# Side-chain edits in a minibinder against a DUF4363 domain-containing protein

Target, a DUF4363 domain-containing protein from a Pyrinomonadaceae bacterium: MKKLLLPIALLSCLAFAGCSKDAEIESFITEFETVTQTMTSKIESGDAEGAKKVFDEKKESLKASWDGIKGARGFQVSEESKKKLMASVTKNVTALSGAVMKGAMKGGNANDMKSLLKEYQDIFKM

Starting minibinder: DDMEEDLAELSAIVLELAVEGLDAALFLFSGPEPDDDDDDDDIREIARRAYLAIEEMLEQIRRLLRDRD

Computed backbone of the complex, before any changes:
Amino acid sequence: MKKLLLPIALLSCLAFAGCSKDAEIESFITEFETVTQTMTSKIESGDAEGAKKVFDEKKESLKASWDGIKGARGFQVSEESKKKLMASVTKNVTALSGAVMKGAMKGGNANDMKSLLKEYQDIFKM
Amino acid sequence: DDMEEDLAELSAIVLELAVEGLDAALFLFSGPEPDDDDDDDDIREIARRAYLAIEEMLEQIRRLLRDRD
């Protein structure tokens, strides 16, 4: 019973033969948002060390997921997935950056915050 | 060289992050693709609004910094 729901959702994504990268983009968005929301929440509660630990634990998976989609051609990706990816990057970069700036304003360690943001941006580097 | 300098440097890193993340996502969509037409204008508009929102957030932070002096 628990096996049947995951295959159906995955098969639906694969049925779009002209948009073969849509499933990979959705997977990145899900992981990226989860990691970023967790990091943001920890920074907002004053736990910058916890936020770094969360990111360090997931950064290789996120980079690998991003690497899987950065080779995509425009015809491999639906317009809906393009818009979702842009919206997700905007939302999560803004949320994390806001939490980091506020944490630094409240006397948090600015060098730790600078390092965290630089590691976070490495996800997108070629 | 205190909080103000650190926040200015953080703001620069935030802008760099925004540029890299949004440009990387745009790169996925801006090849010489035969099926690309009017839809690229929508994606570019979303990116433009994202840059403006990030710049507005950073300006609000700079304003709060000045008020804490």
């Amino acid at each position: 019973m628990k096996k049947l729901l995951l295959p159906i959702a995955l098969l639906s994504c694969l049925a779009f033969a002209g948009c073969s990268k849509d499933a990979e983009i959705e997977s990145f968005i899900t992981e990226f948002e989860t990691v970023t929301q967790t990091m943001t929440s920890k920074i907002e509660s004053g736990d910058a060390e916890g936020a770094k630990k969360v990111f360090d634990e997931k950064k290789e998976s996120l980079k690998a997921s991003w690497d899987g989609i950065k080779g995509a051609r425009g015809f491999q990706v639906s317009e809906e997935s393009k818009k979702k990816l842009m919206a997700s990057v905007t939302k999560n970069v803004t949320a994390l950056s806001g939490a980091v700036m506020k944490g630094a304003m409240k006397g948090g360690n600015a060098n730790d915050m600078k390092s965290l943001l630089k590691e976070y941006q490495d996800i997108f580097k070629m | 060289d205190d909080m103000e300098e650190d926040l200015a440097e953080l703001s620069a890193i935030v802008l760099e992050l925004a540029v890299e993340g949004l440009d990387a996502a745009l790169f996925l969509f801006s090849g010489p693709e035969p099926d690309d037409d009017d839809d690229d204008d929508d994606i570019r508009e979303i990116a433009r609004r994202a840059y403006l929102a990030i710049e507005e957030m950073l300006e609000q932070i700079r304003r709060l910094l000045r008020d804490r002096d």

All structures and changes in binding were computed, not measured.

1. The first mutant carried I54N in the binder's second helix, where the isoleucine had only grazed target V93 and T94. It ranked far lower than the starting design, which remained the parent. The mutant could not be placed on the target with confidence. So light a contact hardly explained the loss, but asparagine is polar and a weak helix former, and it may have disturbed the binder's own packing.

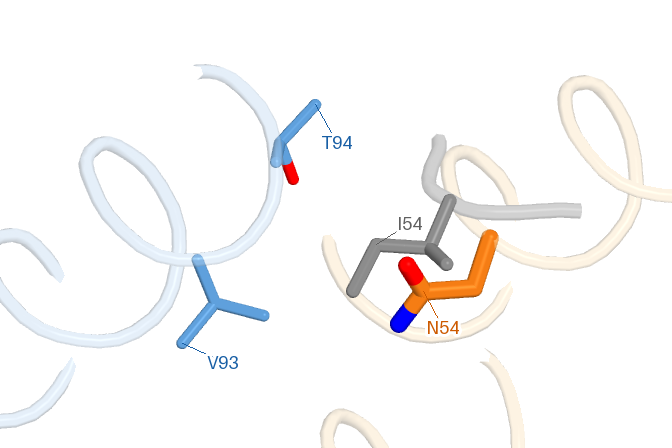
I54N beside target V93 and T94, with the old side chain in gray, the new one in orange and target residues in blue. Throughout, dashed lines are the polar contacts of just the one model drawn; the text counts only contacts that most of the models share.

2. The edit I61V shortened a side chain further along the second helix that rested on target M101. Predicted affinity was essentially unchanged, and the edit was not kept. V61 touched target M101 and M105, while small contacts shifted elsewhere. Valine keeps the branched, nonpolar character of isoleucine, which probably suited these flexible methionines equally well.

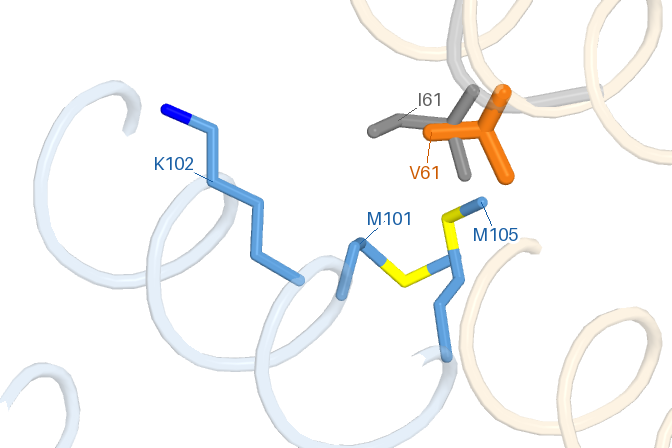
I61V with target M101, K102 and M105.

3. In the loop after the binder's first helix, L28Y replaced a leucine that lay against target I69 and K70. The mutant was a poorer predicted binder and was set aside. No reliable model of the complex emerged, so the tyrosine's contacts were unknown. Its larger, rigid ring may have fitted poorly where leucine had sat.

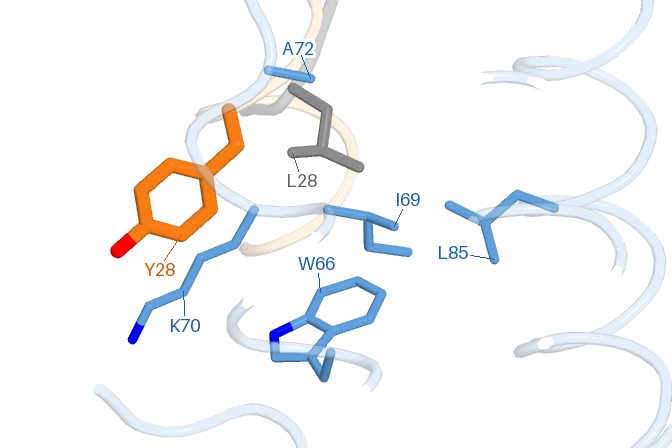
L28Y among target W66, I69, K70, A72 and L85.

4. The neighbouring loop edit, F29D, put an acid in place of a ring that contacted target K82 and M86. Predicted affinity fell, and the parent was retained. The mutant's position on the target was uncertain. A plausible cause was the cost of drawing a carboxylate out of water onto a partly nonpolar surface, even with a lysine nearby.

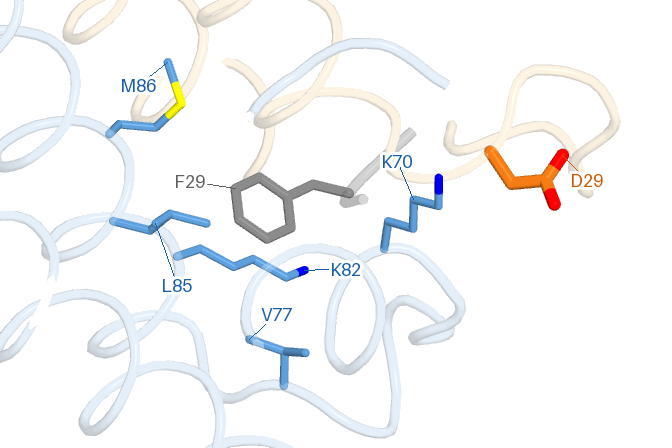
F29D, laid onto the parent's pose, with target K70, V77, K82, L85 and M86.

5. G21A added a methyl group in the first helix, where glycine had made only glancing contact with target V89 and F124. This mutant ranked higher and became the parent. A21 packed against target F124, while binder L17 lost its contact with that ring. The methyl probably filled a small hydrophobic gap, and alanine may also have steadied the helix.

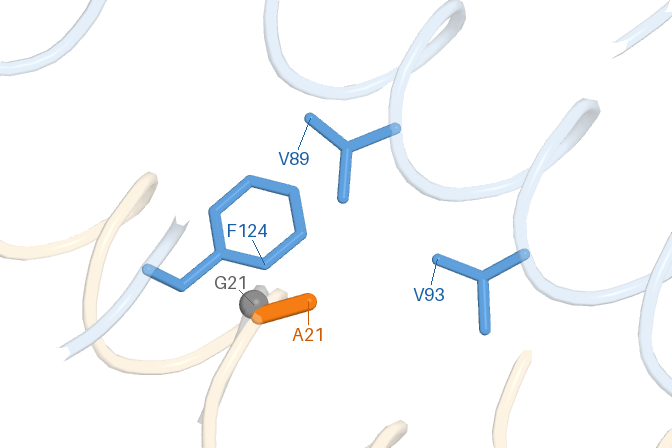
G21A near target V89, V93 and F124.

6. I13F + A50K altered both binder helices. I13 had lain along target K114, L117 and K118, and A50 had faced target T90. Predicted affinity fell sharply, and neither edit was carried forward. The complex could not be modelled convincingly. Either larger side chain might have crowded a close-fitting part of the interface, but their effects could not be separated.

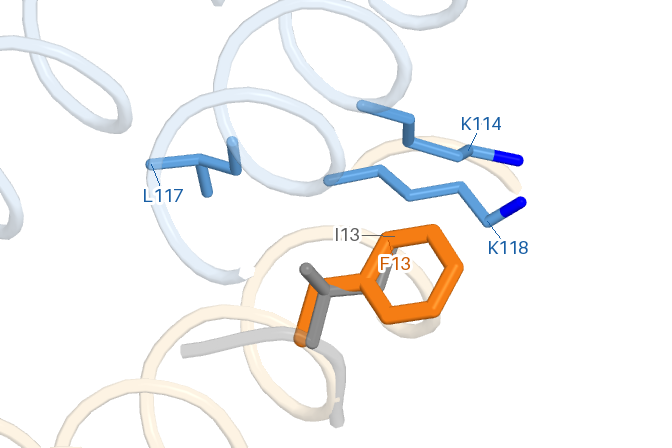
I13F with target K114, L117 and K118.

7. I61V was next made in the parent containing A21, where I61 still leaned on target M101. The mutant ranked about level with that parent, which stayed in place. Valine again reached target M101 and M105, and binder L28 picked up target W66. The extra methyl of isoleucine evidently contributed little in either background.

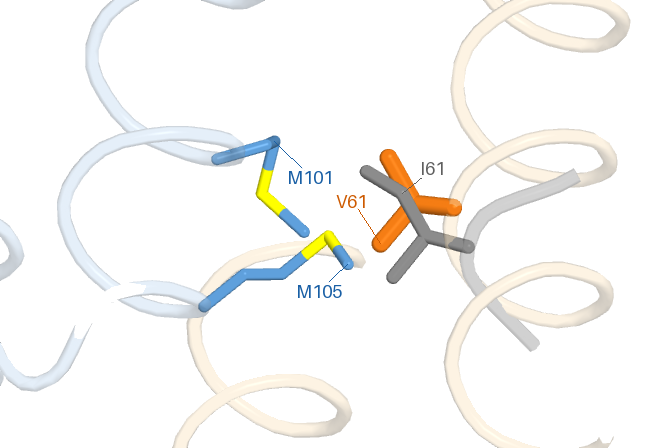
I61V beside target M101 and M105.

8. L22F exchanged a first-helix leucine that only brushed target M86, V89 and T90 for an aromatic residue. The result was a far better predicted binder, and it became the parent. F22 lay against target V89, T90 and V93. In the binder's loop, L28 gained target W66, and F29 traded target M86 for I25 and V77. The broad ring seemingly covered a largely nonpolar stretch of target helix that leucine had scarcely reached.

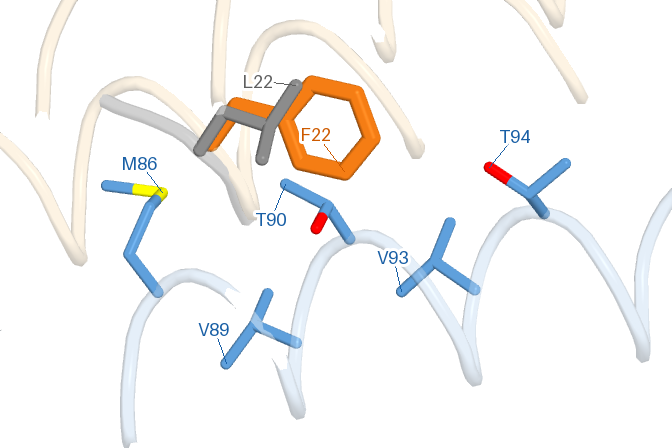
L22F with target M86, V89, T90, V93 and T94.

9. L26Y + L28Y replaced a first-helix leucine touching target M86 and the loop leucine touching target W66, I69 and K70. The mutant ranked lower and was dropped. Y26 still met M86, but Y28 held only K70, and a new salt bridge between binder D39 and target K83 did not compensate. The lost hydrophobic packing at position 28 was a likely cause, in keeping with L28Y alone, although Y26 may have contributed.

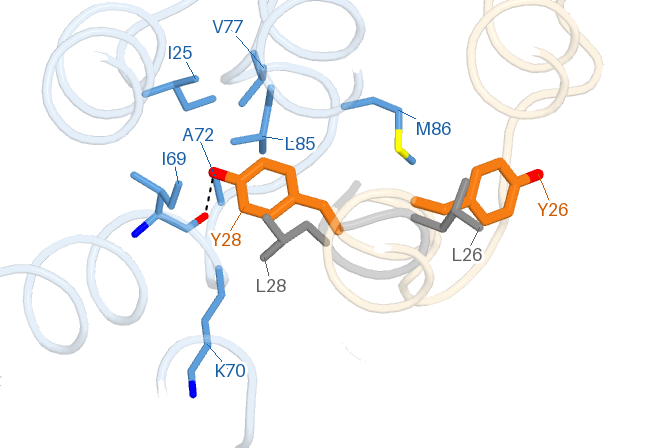
L26Y + L28Y with target I25, I69, K70, A72, V77, L85 and M86.

10. F22D substituted aspartate for the binder ring that covered target V89, T90 and V93. There was a large fall in predicted affinity, so F22 stayed. D22 merely skimmed target M86 and T90; elsewhere, binder L17 regained target F124 and binder E20 lost its packing against target Q121. A short, charged side chain was presumably unable to cover the target's valines and costly to bury beside them.

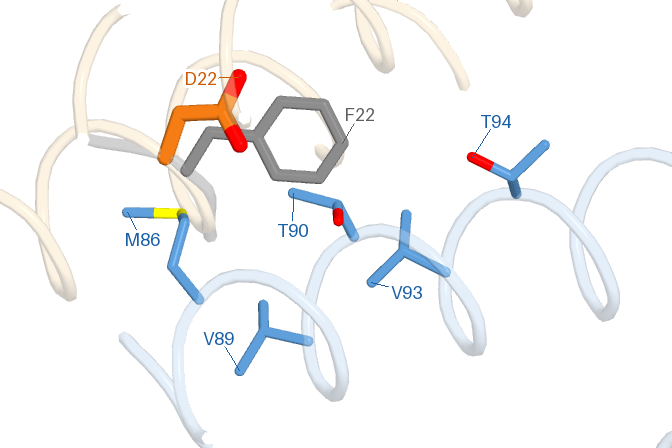
F22D facing target M86, V89, T90, V93 and T94.

11. D6N + F22V combined two edits in the first helix. D6 had touched target A110 and formed a salt bridge with K114, while F22 had rested on target V89, T90 and V93. This was a much poorer predicted binder, and the parent stood. N6 kept A110 and hydrogen-bonded to K114, whereas V22 reached only target M86. Loss of the ring fitted the other results at position 22, though the missing salt bridge could also have mattered.

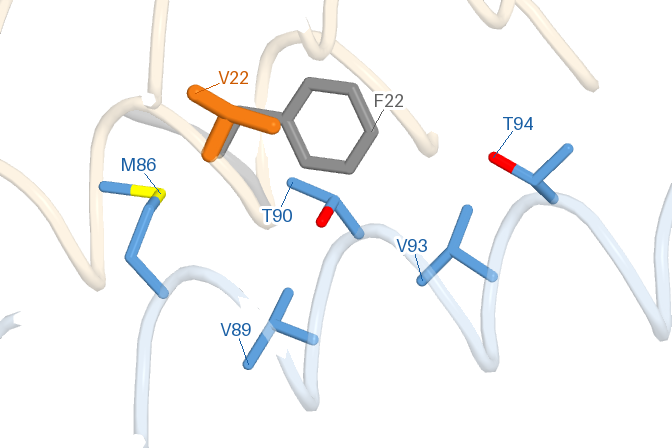
F22V alongside target M86, V89, T90, V93 and T94.

12. F29T placed a small polar residue in the loop, where phenylalanine now contacted target I25, V77, K82 and L85. Predicted affinity held roughly steady, and the edit was not adopted. T29 packed against target K82 and made a backbone hydrogen bond to it, while binder L28 gained target L85. These contacts may have offset the lost ring, suggesting that aspartate had suffered more from its charge than from its size.

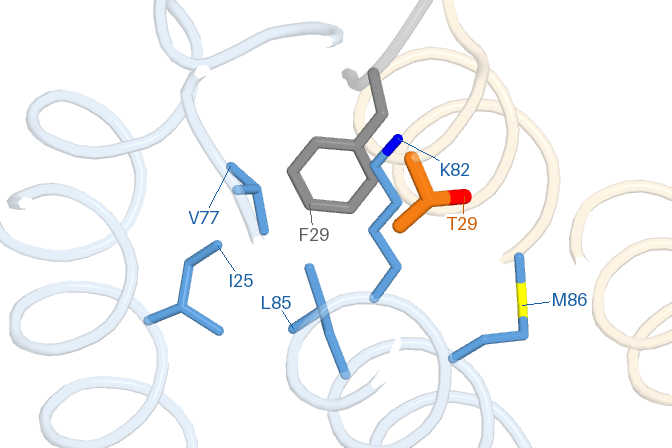
F29T among target I25, V77, K82, L85 and M86.

13. I54R introduced a long, charged side chain into the second helix, at an isoleucine that in this parent packed against target T94. The mutant ranked far lower and was discarded. R54 found no stable partner on the target. Binder M57 gained target T94, but binder I43 lost target K82 and K83, and binder A50 lost target T90. Taken with I54N, this suggested that a nonpolar residue here helped seat the whole helix.

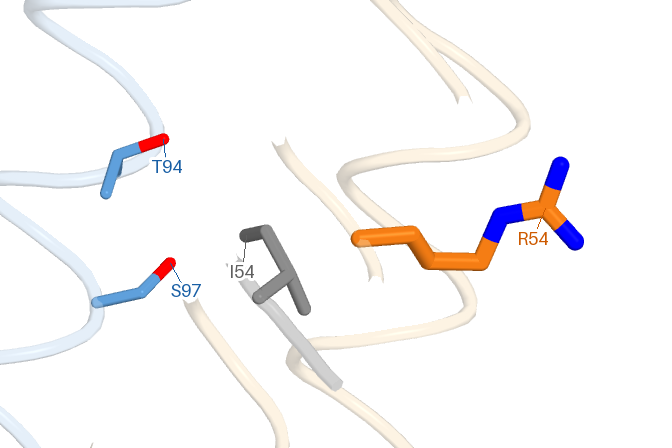
I54R near target T94 and S97.

14. E16D + E20K changed two first-helix glutamates, of which E16 had touched target Q121 and E20 had touched target Q121, F124 and K125. The mutant was a comparable predicted binder and did not displace the parent. D16 was left almost out of reach of Q121, while K20 packed against that glutamine and hydrogen-bonded to it. This polar part of the interface appeared tolerant, unless the two edits had opposing effects.

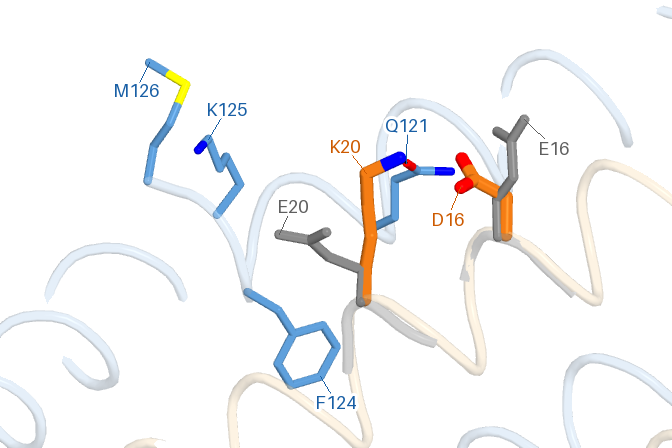
E16D + E20K with target Q121, F124, K125 and M126.

15. I46F enlarged a second-helix residue that sat against target M86. Predicted affinity fell, and isoleucine was kept. F46 retained M86 and also reached target A87, so the contacts alone did not explain the result. The ring may have been awkward to accommodate between the binder and target helices.

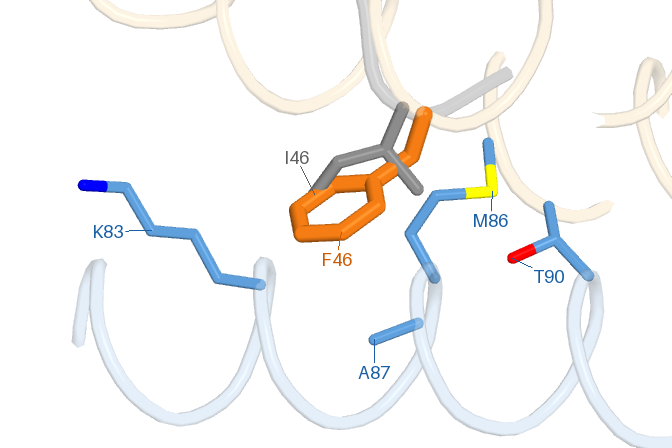
I46F beside target K83, M86, A87 and T90.

16. E20K + I61Y paired an edit in each helix. E20 had contacted target Q121, F124 and K125, and I61 had contacted target M101 and M105. The mutant ranked higher, and both edits passed into the new parent. K20 hydrogen-bonded to Q121, while Y61 kept the methionines and added target K102. Binder A24 and L28 gained target M126, and binder L65 replaced L64 against target M105. Aromatic rings pack well on methionine and the aliphatic part of lysine, and E20K had earlier belonged to a neutral pair, so Y61 was the likelier contributor, although it was not tested alone.

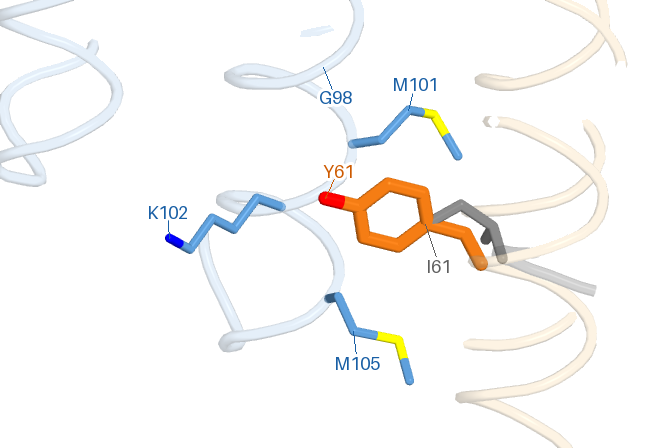
I61Y with target G98, M101, K102 and M105.

17. K20E + F29L restored the first-helix glutamate and put leucine in the loop. K20 had hydrogen-bonded to target Q121, and F29 had lain among target I25, A72, V77, K82 and L85. Predicted affinity barely moved, leaving the parent in place. E20 touched target Q121, F124 and K125, and L29 touched target K82, L85 and M86. Binder D40 gained a salt bridge to target K82, while some first-helix contacts were lost. Both positions again seemed to accept alternatives.

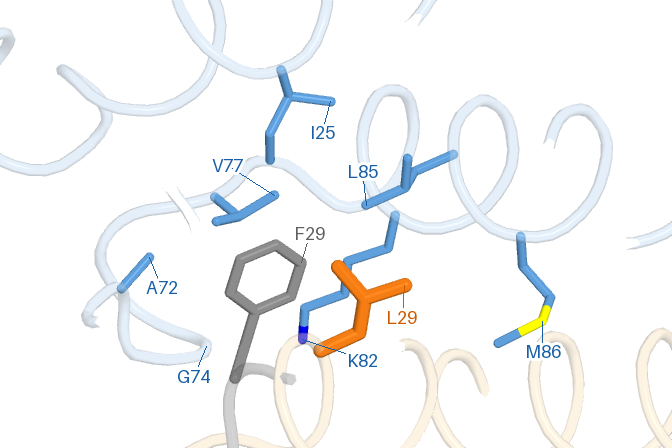
F29L among target I25, A72, G74, V77, K82, L85 and M86.

The best design was mutant 16, which carried E20K + G21A + L22F + I61Y and was a far better predicted binder than the starting design, with a confidently modelled interface.

Its sequence was: DDMEEDLAELSAIVLELAVKAFDAALFLFSGPEPDDDDDDDDIREIARRAYLAIEEMLEQYRRLLRDRD

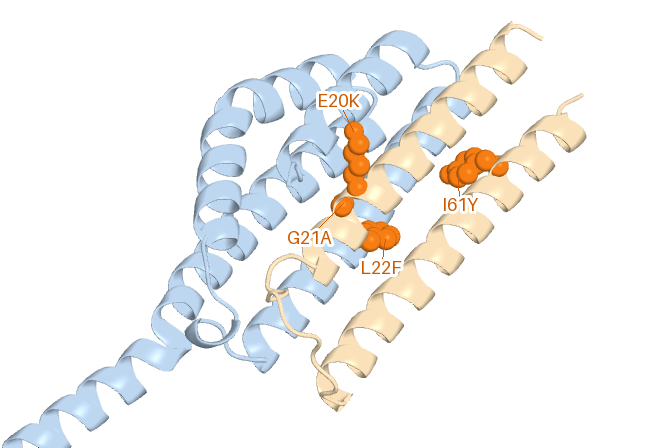
The whole final complex, with the target in pale blue, the binder in pale orange and the side chains changed by E20K + G21A + L22F + I61Y as orange spheres.

Overall, the predictions favored nonpolar side chains sized to fit the target's helices. The clearest preference was for phenylalanine at binder position 22, over target V89, T90 and V93, with alanine at 21 against target F124. Leucine suited binder position 28, beside target W66, I69 and K70, and isoleucine suited 46 and 54, near target M86 and T94 respectively. Target M101 and M105 accepted isoleucine or valine at binder position 61, with tyrosine probably preferable. Binder L7, L10, I13, V14 and L17 extended the modelled hydrophobic face, and D6 and E9 formed salt bridges with target K114, although none was edited alone. Binder position 20 appeared to accept either charge, and 29 took phenylalanine, threonine or leucine.

The predictions disfavored aspartate at binder positions 22 and 29, asparagine or arginine at 54, and aromatic rings at 28 and 46. They also went against valine at 22 and added bulk at 13 and 50, though only in paired edits. A larger side chain thus seemed most useful where the old one fell short of a nonpolar surface, and was often a liability where the old one already fitted.